# Antibody Fv design against a Bacillales DUF2935 domain-containing protein

Target, a DUF2935 domain-containing protein from Bacillales (possibly one domain of it): MPDAIIDENVFFLKIMADHAKFIGHLLDPSERKLVEQAREFSQEFDTLMFQAIDLSSMRPQSQTHPLLSQFVDENRVSVKSLRDFKKTARDLIEQCRIKSIIHPLLADHVFREAERFLFILDMFDRSLSGMKVNKKEILF

Starting Fv, with heavy chain (HC) and light chain (LC) each numbered sequentially: VH: EVQLVESGGGLVQPGGSLRLSCAASGFDIDDYKMHWVRQATGKGLEWVSGINTDGSTYYPDSVKGRFTISRENAKNSLYLQMNSLRAGDTAVYYCARDKHSVVPRGSDMDVWGQGTTVTVSS VL: DIQMTQSPSTLSASVGDRVTITCRASQSILMHLAWYQQKPGKAPKLLIYKASYLQSGVPSRFSGSGSGTEFTLTISSLQPDDFATYYCKQSGSPITFGQGTKVEIK

Co-folded model of the target and the binder:
């Protein structure tokens, strides 16, 4: 169970990092502030992804690894910030208020993927708190 | 060119007040988290205040209620209002910019001023 | 509050030596640790952030490692410019620094 949570976090953290890279590269370079913010997020999520990999090499002393619970909480805070950035970018693209080649549907998709990861992180929190959380509640 | 310049340090009696200023150039101060860090002579670094891009402020217990961080975007300046000063507040005070603007764990201070000296003495 | 403890407090070394400084957090800070260099009369300079990322303009002889509670700053081949005091710092609330490690010429 802790290994599955870590593996799922590695997967979604990579997706978040890639989305930040896509946004940053597809914005016009004249959008300097947004491009730099996208770069910050890309580096943040690369860091979190490598940390998840480091956690996967540790042996928990119990069914709940204390670092894993703290790590899931940190991911939630960071993903919420990225979700808000993606929402802002999407809204600006839809309103034609920034220069980019990002299609509005792509901007919405990457925003909704951040929301999906937040939902999954909430399920991981319940799983870690209960240790008996029904795996069927993590449904797609 | 990115630069921070502190001013307003000086000699103050215990219980007194002092306001430090930090002028920023080469960047917009409201785009970054900003900090004040102090260092007593021959001692280590101590963080004493921070302000986030949304304007929220943070303090350690040692100065909470006595110090107030603020900024004035029109002047591109950061301030530290210090009240009820004690001998233990004697230090060089640095203004610092956080390299991060949007990530929640941003406290990596990549630009520092030269510092301004505050002496609290009877 | 999270206490940051550095060791050693003082280190004597020669040019060319490999220097290792350690920093221990009183509780896990994941990878949210930075290293700063400070020379007398000057402001600190950021070297390493997020435990292992090298700040722009910092020589590659500096490296950082660790996560959780144990962190290391390494200078692979000490240069004359590297004699200074080094501080670790964690990014929690409140932000706290280690007490410092002075690297002196032997």
């Amino acid at each position: 169970m802790p290994d599955a949570i870590i593996d799922e976090n590695v997967f979604f953290l990579k997706i978040m990092a890639d989305h930040a890279k896509f946004i940053g590269h597809l914005l016009d370079p004249s959008e300097r502030k947004l491009v730099e913010q996208a770069r910050e997020f890309s580096q943040e999520f690369d860091t979190l992804m490598f940390q998840a990999i480091d956690l996967s090499s540790m042996r928990p002393q119990s069914q709940t690894h204390p670092l894993l619970s703290q790590f899931v909480d940190e991911n939630r805070v960071s993903v919420k910030s990225l979700r808000d950035f993606k929402k802002t970018a999407r809204d600006l693209i839809e309103q034609c208020r920034i220069k980019s080649i990002i299609h509005p549907l792509l901007a919405d998709h990457v925003f909704r993927e951040a929301e999906r990861f937040l939902f999954i992180l909430d399920m991981f929190d319940r799983s870690l708190s209960g240790m008996k959380v029904n795996k069927k509640e993590i449904l797609f | 060119e990115v630069q921070l310049v502190e001013s307003g340090g000086g000699l103050v009696q215990p219980g007194g007040s002092l306001r430090l200023s930090c002028a920023a150039s080469g960047f917009d101060i409201d785009d970054y988290k900003m900090h004040w860090v102090r260092q007593a002579t021959g001692k280590g670094l101590e963080w004493v205040s921070g302000i986030n891009t949304d304007g929220s402020t943070y303090y350690p217990d040692s100065v909470k209620g006595r110090f107030t961080i603020s900024r004035e975007n029109a002047k591109n300046s950061l301030y530290l209002q210090m009240n009820s000063l004690r001998a233990g507040d004697t230090a060089v005070y640095y203004c610092a910019r956080d390299k991060h603007s949007v990530v929640p764990r941003g406290s990596d201070m990549d630009v520092w001023g030269q510092g301004t000296t505050v002496t609290v003495s009877s | 509050d999270i206490q940051m403890t550095q060791s050693p407090s003082t280190l004597s070394a020669s040019v060319g030596d490999r220097v290792t400084i350690t920093c221990r957090a009183s509780q896990s800070i994941l990878m949210h640790l930075a290293w700063y260099q400070q020379k007398p009369g000057k402001a600190p300079k950021l070297l390493i952030y997020k435990a292992s990322y090298l700040q722009s303009g910092v020589p590659s002889r500096f490296s950082g490692s660790g996560s959780g509670t144990e962190f290391t700053l390494t200078i692979s081949s000490l240069q004359p410019d590297d004699f200074a005091t080094y501080y670790c710092k964690q990014s929690g609330s409140p932000i706290t620094f280690g007490q410092g490690t002075k690297v002196e010429i032997k």

All structures and binding changes here are computed predictions, not laboratory measurements.

## The heavy-chain loops and their neighbors

Seemingly, the HC M34T mutant's predicted affinity is about the same as that of the starting design, our first reference. Neither methionine nor the smaller, polar threonine makes lasting contact with the target from this CDR-H1 position. Elsewhere, LC Tyr53 stops resting against target Thr47, at no evident cost. The reference is unchanged.

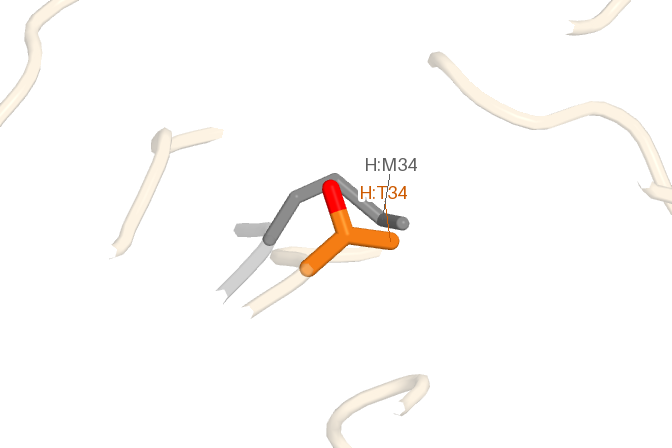
HC M34T, with no target residue near enough to draw; in the close-ups, old side chains are gray, new ones orange and target residues blue. These views use one predicted model apiece and draw its polar contacts as dashes; the discussion ignores those that don't recur across predictions.

The mutant combining HC H100N, S101R and M109F, all in CDR-H3, is predicted to bind worse. In the reference, His100 only grazes target Glu40 and Met109 has no regular contact, but Ser101 hydrogen-bonds to Glu40 through both backbone and side chain. Arginine might seem a natural partner for a glutamate, yet its length may not suit a spot where a short hydroxyl already reaches. The mutant cannot be placed reliably on the target, so the cause is uncertain, and we keep the reference.

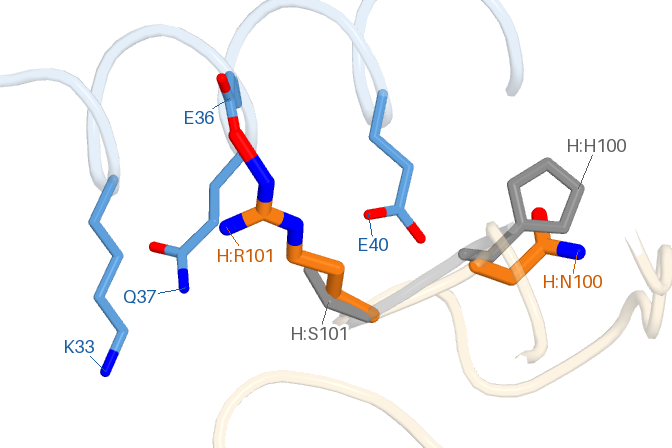
HC S101R and H100N, with target Lys33, Glu36, Gln37 and Glu40.

If HC S101Y, LC L30I and LC K50R are applied together, binding is expected to fall sharply. Each replaces a residue that engages the target: HC Ser101 bonds to Glu40, LC Leu30 lies against Gln70, Phe71 and Glu74, and LC Lys50 forms a salt bridge with Glu44 while touching Thr47. The LC mutations conserve chemistry but alter shape, and tyrosine is far bulkier than serine. No dependable bound structure shows which matters most, and none is kept.

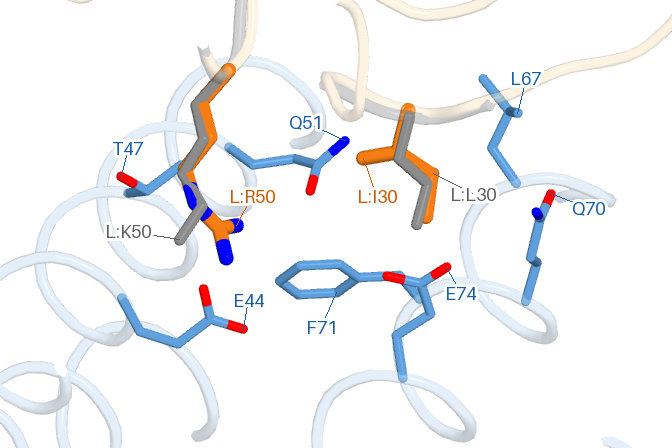
LC L30I and K50R overlaid on the reference pose, with target Glu44, Thr47, Gln51, Leu67, Gln70, Phe71 and Glu74.

## CDR-L1 and the tip of CDR-H3

For LC M31I, predicted binding is higher. Both side chains lie against target Gln51 from CDR-L1, and the stiffer, branched isoleucine may give up less freedom on binding than methionine. The contacts themselves do not explain the gain: HC Arg105 loses its close packing with target Glu74, and LC Tyr49 lets go of target Gln43. This mutant becomes the reference.

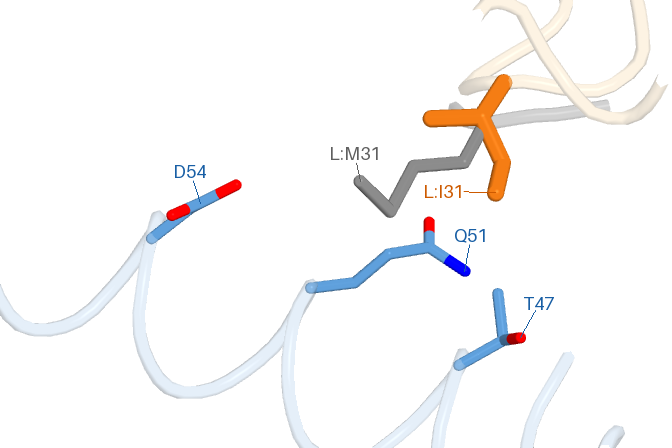
LC M31I, with target Thr47, Gln51 and Asp54.

With HC H100P, LC L30F and LC I31M, predicted affinity seems to be much lower. The last mutation undoes the previous gain beside target Gln51, while phenylalanine replaces a leucine touching target Gln70 and Glu74. Proline removes the backbone NH at HC 100 and could distort the adjoining stretch that grips target Glu40. The binding mode is unresolved, so blame cannot be divided, and the reference stands.

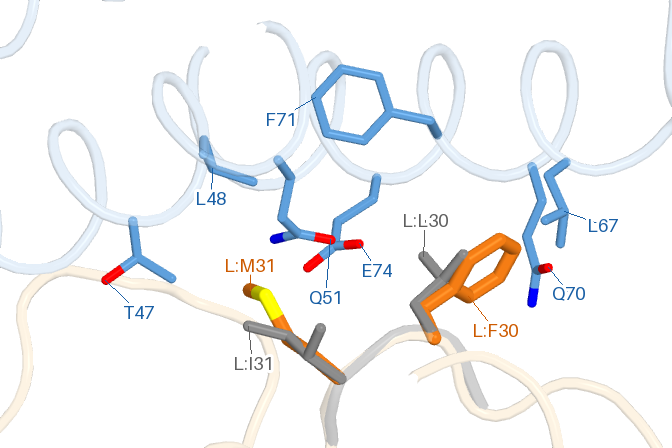
LC L30F and I31M overlaid on the reference pose, with target Thr47, Leu48, Gln51, Leu67, Gln70, Phe71 and Glu74.

The HC D31L, S101G and P104G mutant probably binds far worse, according to the prediction. It gives up the Asp31 charge that pairs with target Lys33, the Ser101 hydroxyl that bonds to target Glu40, and the Pro104 ring that sits on target Val77 and Ser78. The glycines could also loosen CDR-H3, making its bound shape more costly to adopt. No convincing complex emerges, and the mutant is dropped.

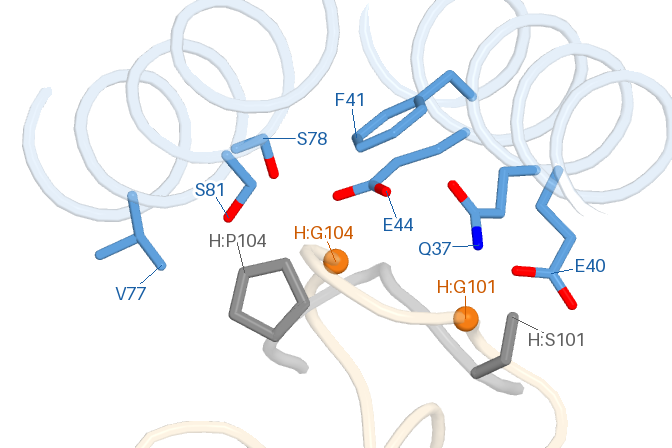
HC P104G and S101G, with target Gln37, Glu40, Phe41, Glu44, Val77, Ser78 and Ser81.

If HC S101V, LC L30Y and LC Y53E are introduced, modelled binding goes down steeply. Valine has no hydroxyl to offer target Glu40, and tyrosine brings a polar tip to the patch that LC Leu30 covers. LC Tyr53 hydrogen-bonds to and leans on target Thr47, and a glutamate there might be repelled by acidic neighbors such as target Glu44. These remain guesses, since the mutant's position is poorly defined. We keep the reference.

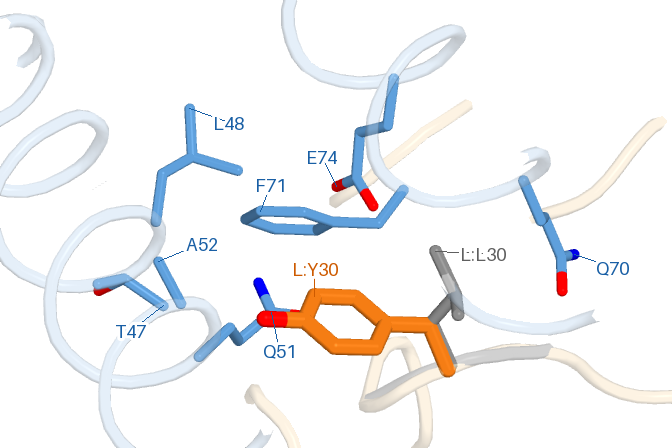
LC L30Y overlaid on the reference pose, with target Thr47, Leu48, Gln51, Ala52, Gln70, Phe71 and Glu74.

For HC V102L with LC S28T and L30M, computed binding is much lower. HC Val102 nestles among target Gln37, Glu40 and Phe41, with its backbone bonded to Glu40. LC Ser28 hydrogen-bonds to target Gln70, which LC Leu30 also touches. The mutations look mild, but a longer leucine or an added methyl could crowd a snug fit. Without a trustworthy complex we cannot tell, and the reference stays.

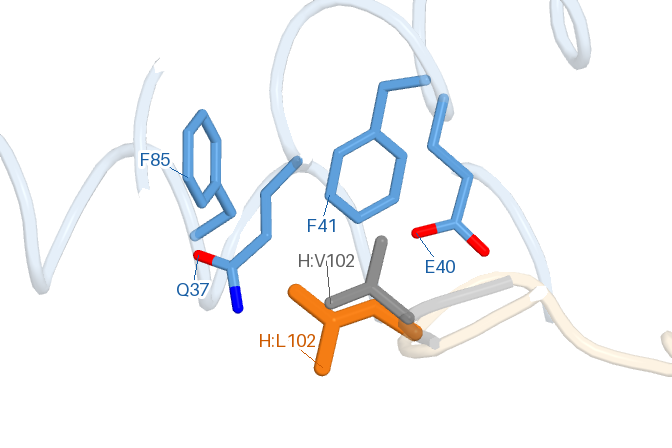
HC V102L, with target Gln37, Glu40, Phe41 and Phe85.

Combining HC V103I, LC L30F and LC Y53R appears to raise predicted affinity. HC Ile103 retains valine's contacts with target Glu40 and Glu44 and also reaches Phe41. Where LC Leu30 touched target Gln70 and Glu74, the phenylalanine spreads across Leu48, Gln51, Phe71 and Glu74. LC Arg53 keeps a hydrogen bond to target Thr47 and adds one to the backbone of Gln43, while HC Arg105 gains salt bridges to target Asp73 and Glu74.

Fuller coverage of hydrophobic surface is a plausible reason, though no mutation is tested alone. L30F was also part of a much poorer mutant, so its value evidently has to be judged with its companions. All three mutations enter the reference.

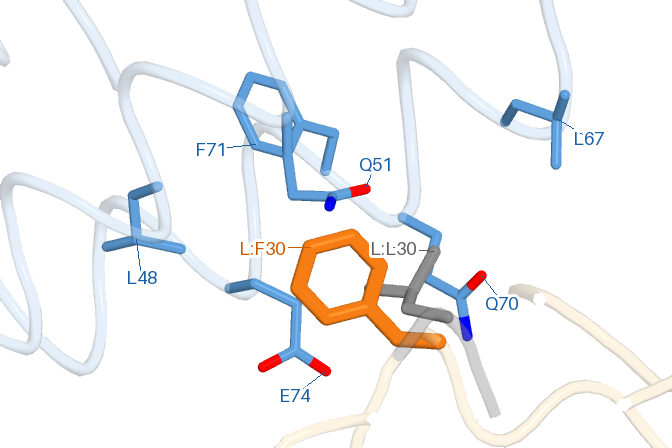
LC L30F, with target Leu48, Gln51, Leu67, Gln70, Phe71 and Glu74.

The mutant carrying HC R105G, LC S28R and LC F30W is expected to bind far worse. Glycine strips away the arginine that pairs with target Asp73 and Glu74 and lies along Val77. In CDR-L1, a long arginine replaces the serine bonded to target Gln70, and tryptophan may be too large for the space phenylalanine fills. The model finds no clear binding mode to separate these effects, and the mutant is set aside.

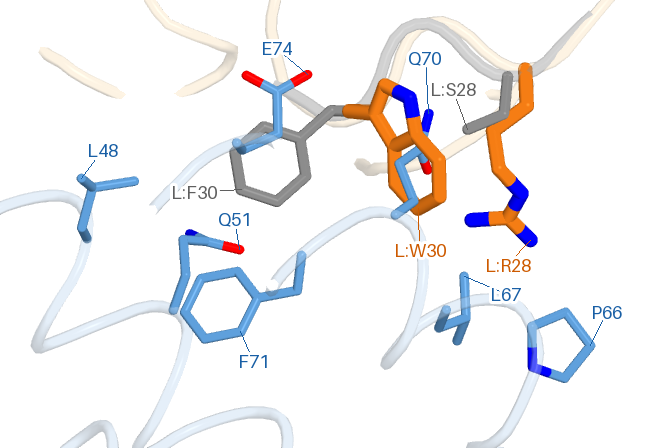
LC F30W and S28R overlaid on the reference pose, with target Leu48, Gln51, Pro66, Leu67, Gln70, Phe71 and Glu74.

## The base of CDR-H3 and the interface rim

If HC D98E alone is applied, predicted binding drops sharply, and the Fv no longer docks with any certainty. Asp98 has no persistent target contact, so the contacts offer no explanation. It sits at the base of CDR-H3, where an extra methylene might, in these surroundings, disturb how the loop is supported. The reference is retained.

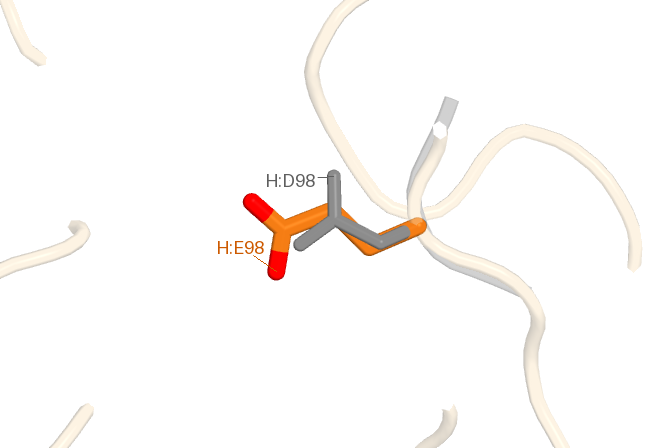
HC D98E overlaid on the reference pose, with no target residue near enough to draw.

For HC H100P with LC S93E and I95P, modelled binding is far lower. The two CDR-L3 residues do not consistently touch the target, and HC His100 merely brushes target Glu40. New prolines could reshape both loops, although the predicted complex is too uncertain to show it. Both mutants containing H100P fare badly, which casts suspicion on it without isolating it. Nothing is carried forward.

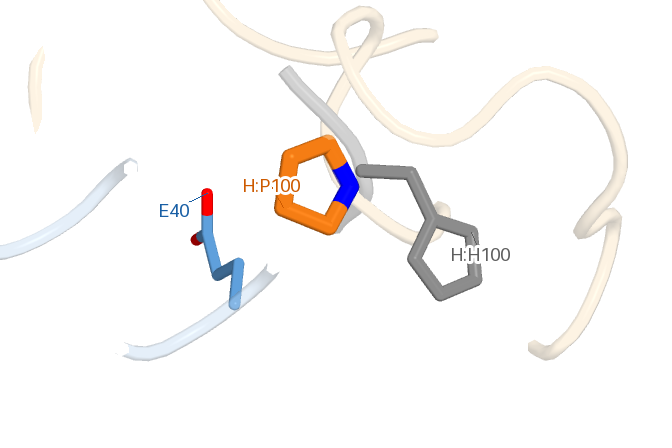
HC H100P, with target Glu40.

Seemingly, the HC Y32R, D98E and D108G mutant has a higher predicted affinity than the reference. None of these positions holds a steady target contact before or after, so the effect is presumably indirect. HC Asp28 gains a salt bridge to target Lys33, and HC His100 settles against target Glu40. Meanwhile, HC Ile103 loses its backbone bond to Glu40, and HC Arg105 loses its bridge to target Asp73 and its packing with Glu74.

D98E was very damaging alone, so its companions appear to compensate, perhaps by making room or easing charge repulsion around the loop base. This mutant becomes the reference.

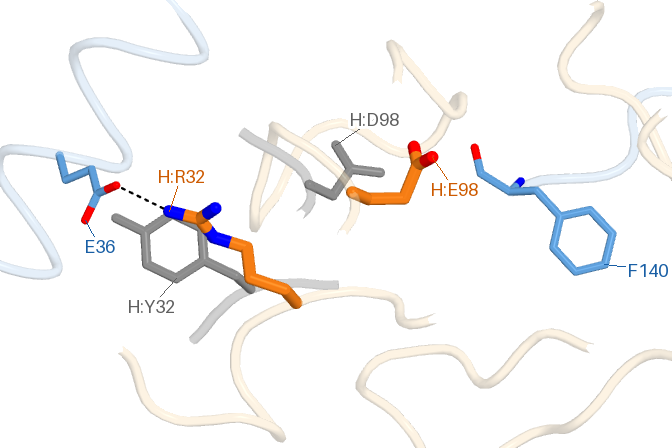
HC Y32R and D98E, with target Glu36 and Phe140.

The mutant with HC R32Y, LC R53K and LC S93N is predicted to bind about equally. HC 32 and LC 93 remain without stable target contacts, and LC Lys53 rests against target Thr47 where arginine hydrogen-bonded to it. HC Arg105 regains target Asp73 and LC Ser91 meets target Phe140, but the HC Asp28 bridge to target Lys33 and the LC His32 packing with target Glu74 disappear. These shifts may cancel, and HC Arg32 seems not to be essential in this setting. The reference is unchanged.

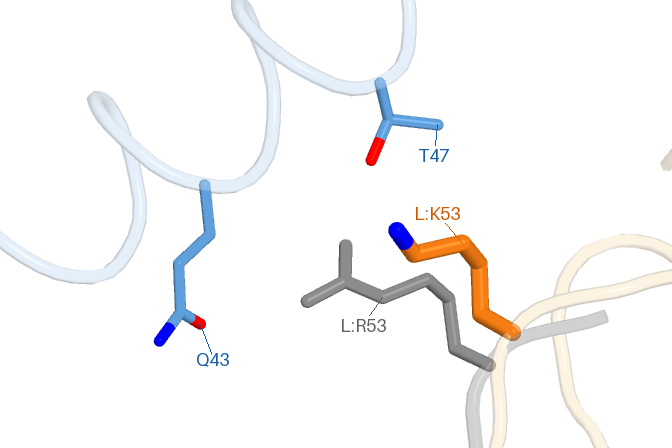
LC R53K, with target Gln43 and Thr47.

## The whole interface

The best design carries HC Y32R, D98E, V103I and D108G with LC L30F, M31I and Y53R. It is predicted to bind far better than the starting Fv, with moderate confidence in the modelled interface.

Final sequence: VH: EVQLVESGGGLVQPGGSLRLSCAASGFDIDDRKMHWVRQATGKGLEWVSGINTDGSTYYPDSVKGRFTISRENAKNSLYLQMNSLRAGDTAVYYCAREKHSVIPRGSGMDVWGQGTTVTVSS VL: DIQMTQSPSTLSASVGDRVTITCRASQSIFIHLAWYQQKPGKAPKLLIYKASRLQSGVPSRFSGSGSGTEFTLTISSLQPDDFATYYCKQSGSPITFGQGTKVEIK

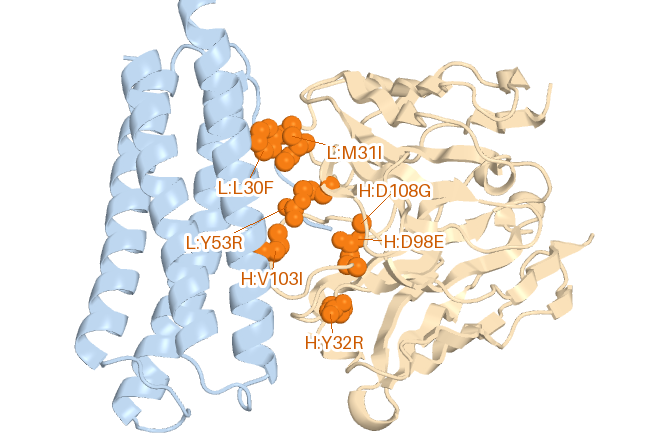
The final complex, with the target pale blue, the binder pale orange and side chains that differ from the start as orange spheres.

The predictions favor a CDR-H3 that fits closely against the target's helices. That means a small hydrogen-bonding serine at HC 101 for target Glu40, branched hydrophobic residues at HC 102 and 103 over Phe41, and proline at HC 104 against Val77 and Ser81. In CDR-L1, they favor serine at LC 28 for target Gln70, phenylalanine at LC 30 over Leu48 and Phe71, and isoleucine at LC 31 beside Gln51.

Around this core, the favored design complements the target's polar groups. HC Asp28 and Asp31 pair with target Lys33, HC Arg105 and LC His32 engage Glu74, and LC Lys50 pairs with Glu44. At LC 53, arginine or lysine can serve beside target Thr47.

The predictions argue against replacing HC Ser101, putting proline at HC 100 or glycine at HC 104 or 105, placing an acid at LC 53, or going beyond phenylalanine in size at LC 30, though all of these were seen only in combinations. They also disfavor HC D98E on its own: even a conservative mutation away from the target can depend on the residues around it.